Designing a nanobody against a Pseudomonas Hpt domain

How does a binder cover exposed greasy side chains while accommodating the charges around them? That is the problem at this site on an Hpt domain-containing protein from Pseudomonas, where phenylalanines on helices and an N-terminal loop lie among lysines, arginines and glutamates. The binder is a 125-residue nanobody. All structures here are models, and calculation, not experiment, decides whether an edit strengthens binding, weakens it or leaves it alone.

Target: MVFFNRGCLEAVTKGERLAQYDLLAALLESGREDYAKLQVYLKKPDRTELREFSSKLRGVALVVGSEFLVKACVRLEKACASPDSNLEQIYRDGHFLKFNMEVFERAISAELASRN

Starting nanobody: QVQLVESGGGSVQAGGSLRLSCAASGRSFSTYYMAWFRQAPGKERENVAVISSDGGSTYYAESVKGRFTISRDNAKNTVYLQMNSLKPEDTAVYYCAAFRWDDDSDDPDDFDEYWGQGTQVTVSS

Co-folded model of the target and the binder:
Amino acid sequence: MVFFNRGCLEAVTKGERLAQYDLLAALLESGREDYAKLQVYLKKPDRTELREFSSKLRGVALVVGSEFLVKACVRLEKACASPDSNLEQIYRDGHFLKFNMEVFERAISAELASRN
Amino acid sequence: QVQLVESGGGSVQAGGSLRLSCAASGRSFSTYYMAWFRQAPGKERENVAVISSDGGSTYYAESVKGRFTISRDNAKNTVYLQMNSLKPEDTAVYYCAAFRWDDDSDDPDDFDEYWGQGTQVTVSS
């Protein structure tokens, strides 16, 4: 179980160093934008918005092999889709996703720093 | 099932140091990612540090980077937070947390999350 998978980065970019750097920079920028969106959504949680947000983010997480982020997204998506979940569950799962996005951003930042 | 018990909290003057410990009971401690969170009065709980199951990767909140160090001893089922150069802004209840999910499970809900009860850290100016 990993926060960031270097093997997936290499596979997606075919081992090309510039492409790896560009993908990491793009992931950092979009991750920060998505983190800001999630913070806004968590002020007044809406099942449809959060489900769509987490589904989209899960797709990105799968491509780059961020297993923790995939699982956090799935957990929130399931909570948003279940009629048995209340807003407290959705709020908790949303904050868990927020935490995993913070760790992902830190991992990406560390990877970029190591490539200078 | 895992139970987490924090210790080492207390009061200290600004610039001082404290070492928090989190003792885990239960099986398979070495398969869990461990984290420290904190919550100051009137604020949201925030992640402070994370350590991978084998201890090979650590990540820190920007506000504590360079001052705090997370570590683990899998033989003692314990995770630590060494807090140096403490500031009044570090005053909070500190929580230990453990996370894992089974990579071999087909069930996306097969996810373990455990929290300690917290330990108070107070930093006076």

Both chains are numbered sequentially, with no antibody numbering scheme. Every edit is in the nanobody, and each variant is built on and compared with the current lead, initially the starting design.

What does Y59L do in CDR2? Computed binding goes up, and this variant becomes the current lead. Tyrosine lies against the target's F3, V103, R106 and A107; leucine keeps all but V103, and the binder's S57 now reaches F3. A smaller hydrophobic side chain may settle more easily in this pose, but other contacts are lost, so the reason for the gain is unclear.

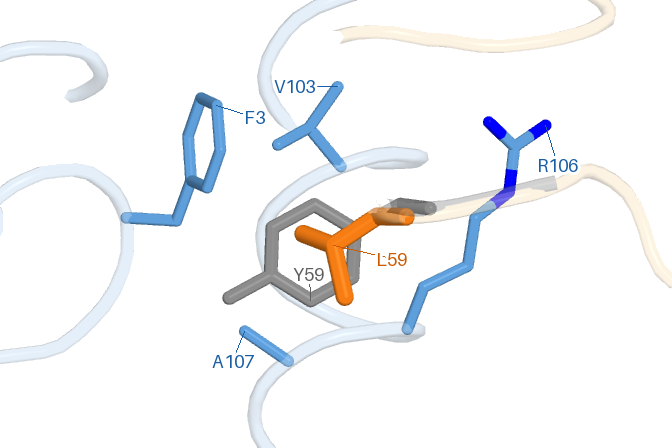
Y59L beside target F3, V103, R106 and A107, with the old side chain in gray, the new one in orange and target residues in blue. Only one of the repeated predictions is pictured each time, with dashes for its possible hydrogen bonds; the discussion ignores those that don't recur across predictions.

How does W101Y/P108H fare in CDR3? Computed binding is essentially unchanged, and the current lead stays. Tryptophan spans target F68, K71 and F96, whereas tyrosine meets only K71. Proline's contacts with target R75 and K78 give way to a histidine that grazes K71 and V74. New contacts from the binder's D109 and F111 may compensate.

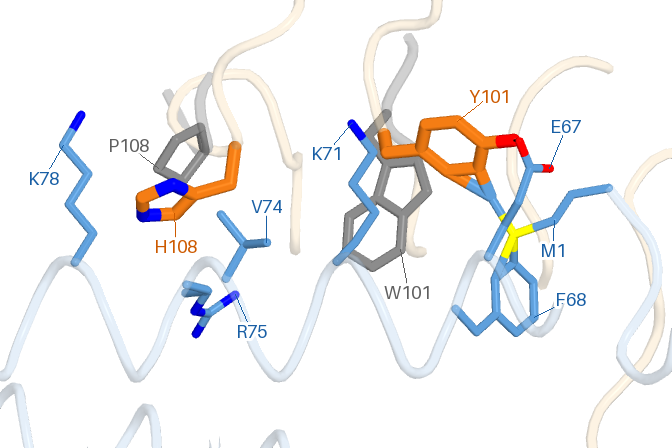
W101Y/P108H with target F68, K71, V74, R75 and K78.

What comes of I51E/S57D in CDR2? The calculation favors it, and both edits join the current lead. Position 51 only brushes target F3 before and after, and aspartate 57 rests against that ring as serine did. The binder's D106 gains a backbone hydrogen bond to target K78. Neither new acid forms a salt bridge, and the contacts do not single out either edit.

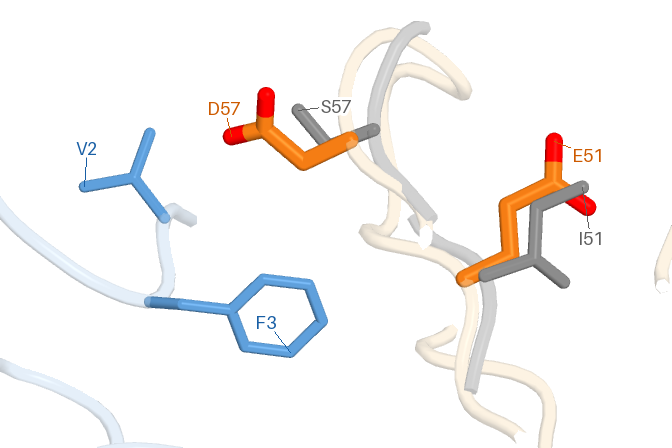
I51E/S57D near target V2 and F3.

What happens with D106Y/F111L in CDR3? Computed binding goes down. Aspartate 106 has a salt bridge to target K71 and the hydrogen bond to K78; tyrosine exchanges these for packing against V70, K71 and V74. Leucine 111 keeps target F96 but loses phenylalanine's contact with R75. Either the missing charge or the missing ring could be responsible.

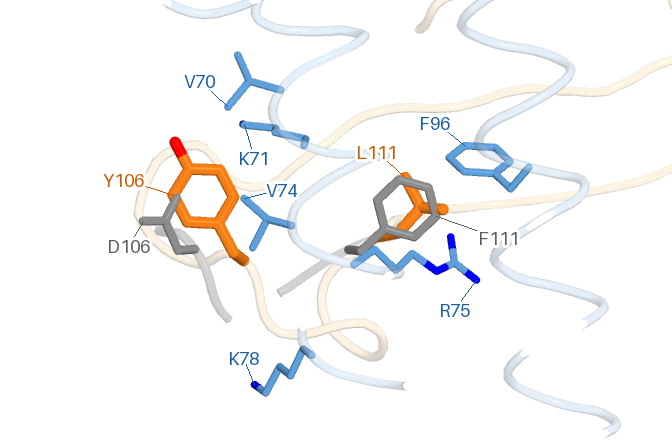
D106Y/F111L with target V70, K71, V74, R75, K78 and F96.

What does L59Y, restoring the original CDR2 residue, do here? It is disfavored by the calculation. Leucine in the current lead touches target F3, V103, R106 and A107, while tyrosine misses V103. This agrees with the earlier preference for leucine, although V103 cannot be the whole explanation, since the starting tyrosine touches it too.

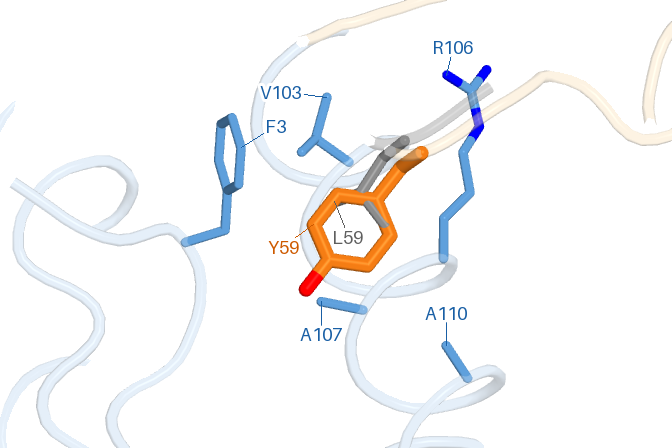
L59Y with target F3, V103, R106 and A107.

How does CDR3 respond to S105P? Computed binding goes down. Serine makes a backbone hydrogen bond to target K71, but proline has no lasting contact, and the neighboring D106 loses its salt bridge to that lysine. Proline restricts the backbone and lacks an amide hydrogen, so it may disturb the loop shape that supports both interactions.

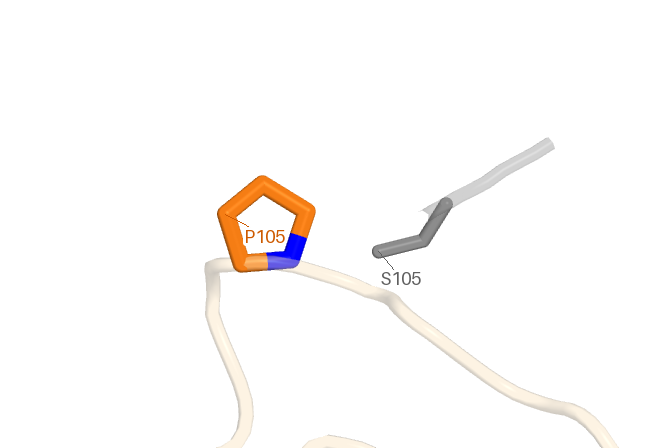
S105P, with the old binder laid onto the new pose and no target residue close enough to draw.

What is the effect of S28T/Y33D in CDR1? Computed binding goes down sharply. Position 28 stays clear of the target with either side chain. Tyrosine 33 hydrogen-bonds to the backbone of target M1 and lies against V2, F3 and F68, whereas aspartate just skims M1. The binder's D106 also loses its bridge to K71. The lost ring is the likelier cause, though this pair cannot establish that.

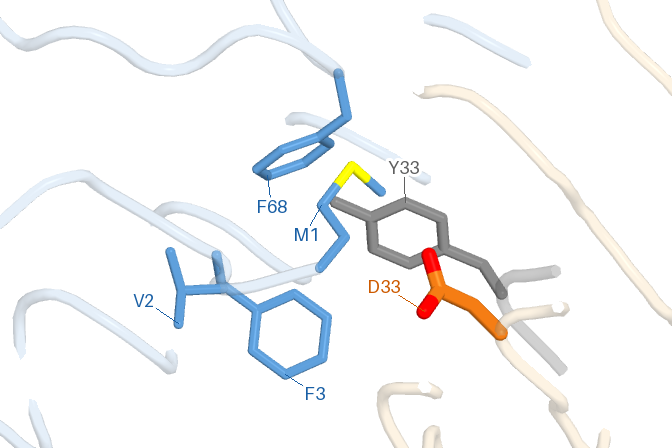
Y33D with target M1, V2, F3 and F68.

What about S52D/F111E, in CDR2 and CDR3? The calculation disfavors the pair. Position 52 keeps its contact with target F3, but glutamate 111 gives up phenylalanine's hold on R75 and F96, and the binder's W101 leaves F68 and K71. New salt bridges from the binder's D103 and D112 to K71 apparently do not repay the lost aromatic packing.

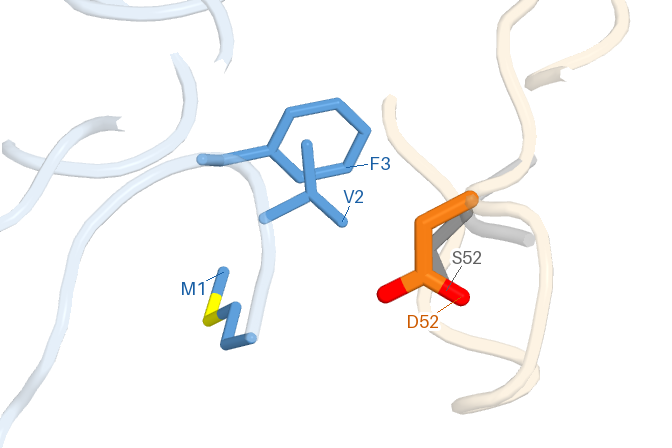
S52D near target M1, V2 and F3.

Where does S52P/D103T, in the same two loops, lead? Computed binding goes down by a large margin. Proline 52 still touches target F3, and threonine 103 removes a negative charge near target E67, which should ease repulsion. However, the binder's D57 leaves F3, and its D106 loses both K71 and K78. The loops may be reshaped, with neither edit identifiable as the cause.

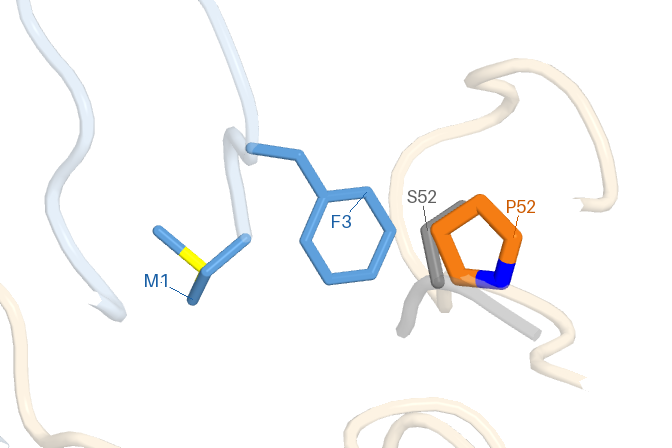
S52P near target M1 and F3.

What does E113L do in CDR3? It is strongly disfavored by the calculation. Glutamate forms a salt bridge with target R75, which leucine cannot make. The variant has no reliably modelled placement, so its contacts are unknown. The bridge plausibly helps anchor the current lead's pose.

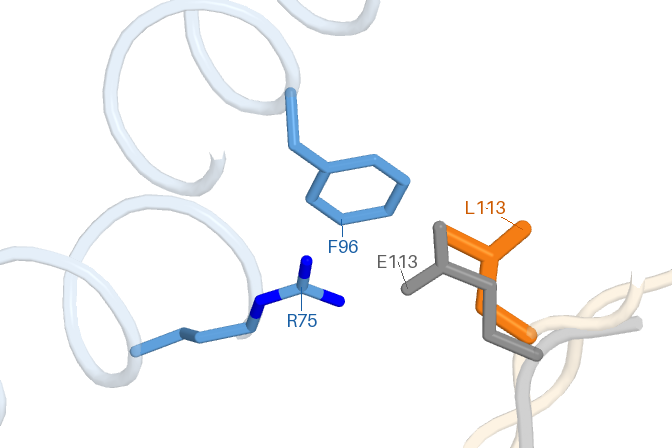
E113L laid onto the earlier design's pose, with target R75 and F96.

How does W101Y/D106T perform in CDR3? Computed binding goes down. Tyrosine 101 keeps target F68, trades K71 for F96 and hydrogen-bonds to N100. Threonine 106 keeps neither of aspartate's links to the target lysines. Since W101Y also appears in a neutral pair, suspicion falls on losing the aspartate, though that edit is not isolated.

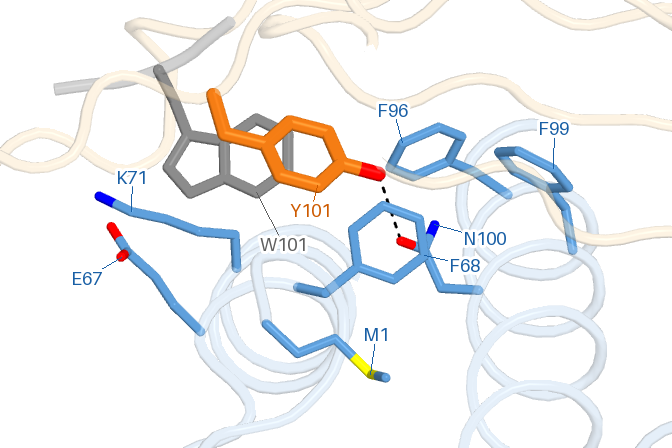
W101Y with target F68, K71, F96 and N100.

What does Y33D do alone in CDR1? The calculation disfavors it. Aspartate touches target M1 but loses tyrosine's hydrogen bond and its contacts with V2, F3 and F68. The binder's D54 picks up a hydrogen bond to M1, while its D106 lets go of both lysines. This edit is enough to lower predicted binding, probably because a short, charged side chain covers hydrophobic surface poorly.

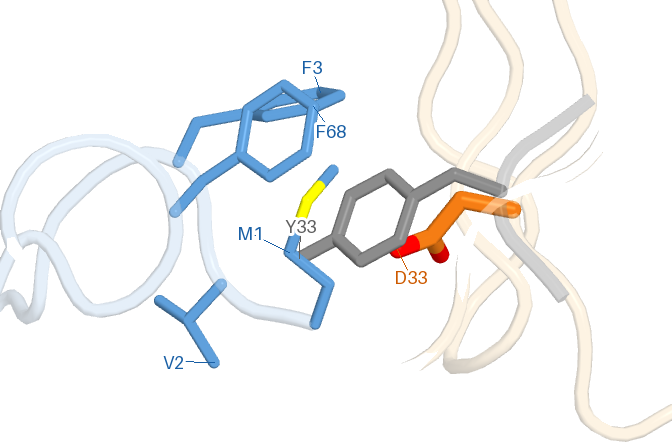
Y33D on its own, with target M1, V2, F3 and F68.

What happens when Y33D/L59Y alters CDR1 and CDR2 together? Computed binding goes down steeply. Both original side chains touch target F3, with Y33 also reaching F68 and L59 reaching V103, R106 and A107. The variant cannot be placed with confidence, so no new contacts can be read. Each edit is disfavored alone, and their costs may accumulate.

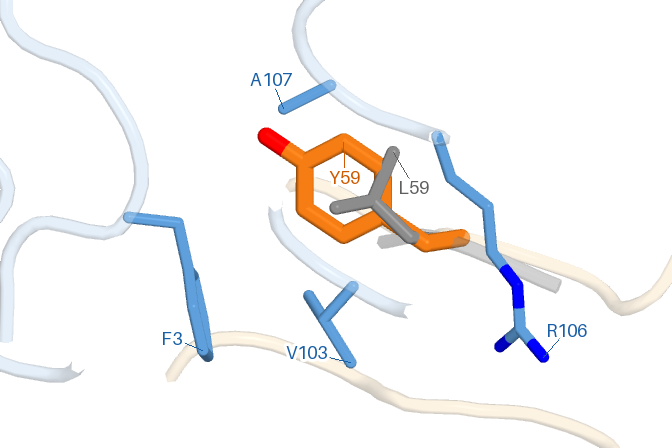
L59Y, one edit of the pair, with target F3, V103, R106 and A107.

And Y33D/S53A, again in CDR1 and CDR2? It is heavily disfavored by the calculation. Tyrosine 33 and serine 53 each hydrogen-bond to the backbone of target M1. Both bonds disappear: aspartate touches only F68, and alanine makes no persistent contact. The drop exceeds that of Y33D alone, suggesting that the serine hydroxyl helps hold the target's N-terminus.

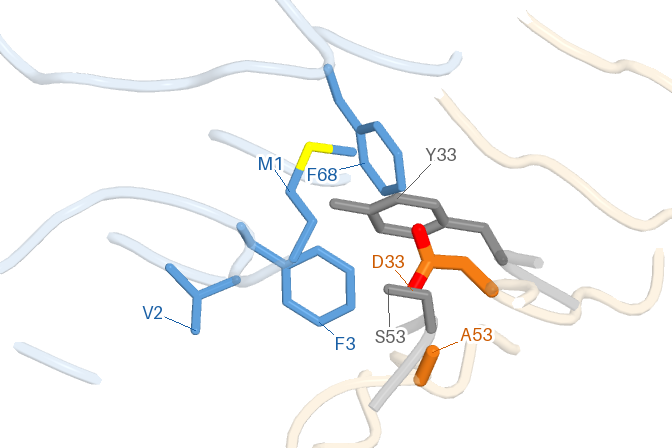
Y33D/S53A with target M1, V2, F3 and F68.

What does E51L do in CDR2? Computed binding holds about level, and the current lead keeps glutamate. Both side chains only graze target F3. Swapping an acid for a hydrophobe matters little here, which hints that S57D contributes more to the earlier I51E/S57D gain.

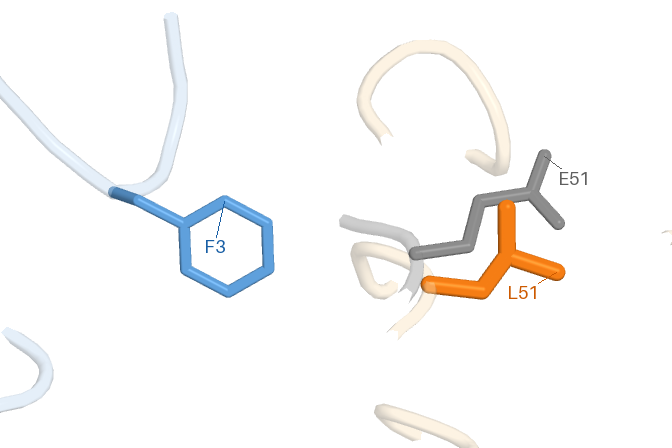
E51L near target F3.

How does L59Y/E113L fare across CDR2 and CDR3? Computed binding goes up, and this becomes the current lead, although each edit alone is disfavored. The pose shifts. Leucine 113 gives up the salt bridge to target R75 and lies against target F96 and F99, a good match for a hydrophobic side chain. Tyrosine 59 keeps target V103, R106 and A107 but leaves F3, as do the binder's V50 and S52. Framework N47 moves from target F99 to E102, adding a backbone hydrogen bond there and packing against R106. The two edits seem to suit a different seating that neither secures alone.

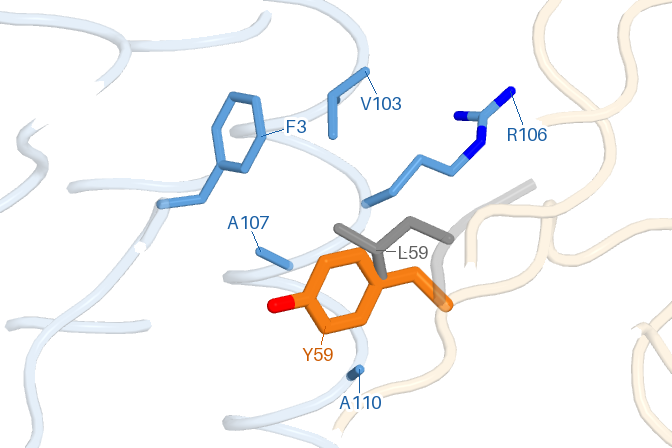
L59Y from this pair, with target F3, V103, R106 and A107.

What follows from Y33R/V50I in CDR1 and CDR2? Computed binding goes down sharply. Arginine 33 still meets target F3 and F68 but loses the hydrogen bond to M1. Isoleucine 50 adds target F3 and R106 to valine's contact with V103, yet the binder's N47 loses E102 and its Y59 loses V103. Charge beside the rings or extra bulk at 50 may unsettle the fit; the pair does not separate them.

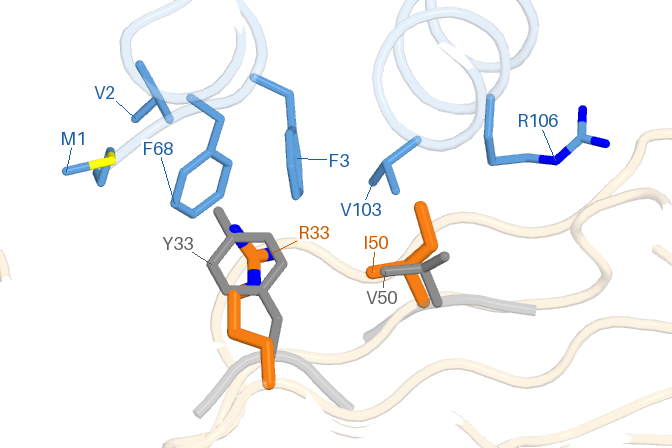
Y33R/V50I with target M1, F3, F68, V103 and R106.

The best design overall is the L59Y/E113L variant. With tyrosine 59 restored, it differs from the start by I51E/S57D/E113L. Its computed binding is far better than the start's, and its interface is modelled with confidence.

Final nanobody: QVQLVESGGGSVQAGGSLRLSCAASGRSFSTYYMAWFRQAPGKERENVAVESSDGGDTYYAESVKGRFTISRDNAKNTVYLQMNSLKPEDTAVYYCAAFRWDDDSDDPDDFDLYWGQGTQVTVSS

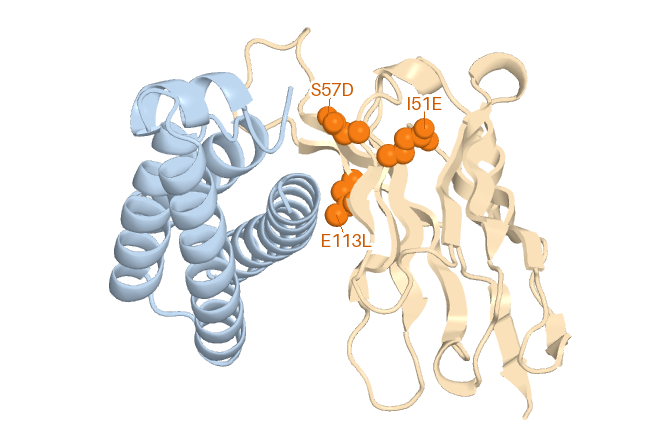
The whole final complex, with the target in pale blue, the binder in pale orange and side chains that differ from the start as orange spheres.

For this target, the predictions favor broad hydrophobic cover over its F3, F68, F96 and F99. In the final model, the binder's F37, F99, W101, F111, L113 and W115 supply much of it. The binder's Y33 adds both a ring and a hydrogen bond to the target's M1 backbone, and every variant placing a charge at 33 is disfavored. Polar partners suit the rim: the binder's E44 pairs with target K98, and its N47 hydrogen-bonds to E102 and R106.

The predictions also favor choosing binder positions 59 and 113 together. Leucine 59 suits glutamate 113 and its bridge to target R75, while tyrosine 59 with leucine 113 does better still in the shifted pose. Position 51 tolerates an acid or a hydrophobe. In the earlier pose, the calculation disfavors proline at 105 and, with less certainty because the edits are paired, proline at 52 and the loss of S53, D106 or the ring at 111.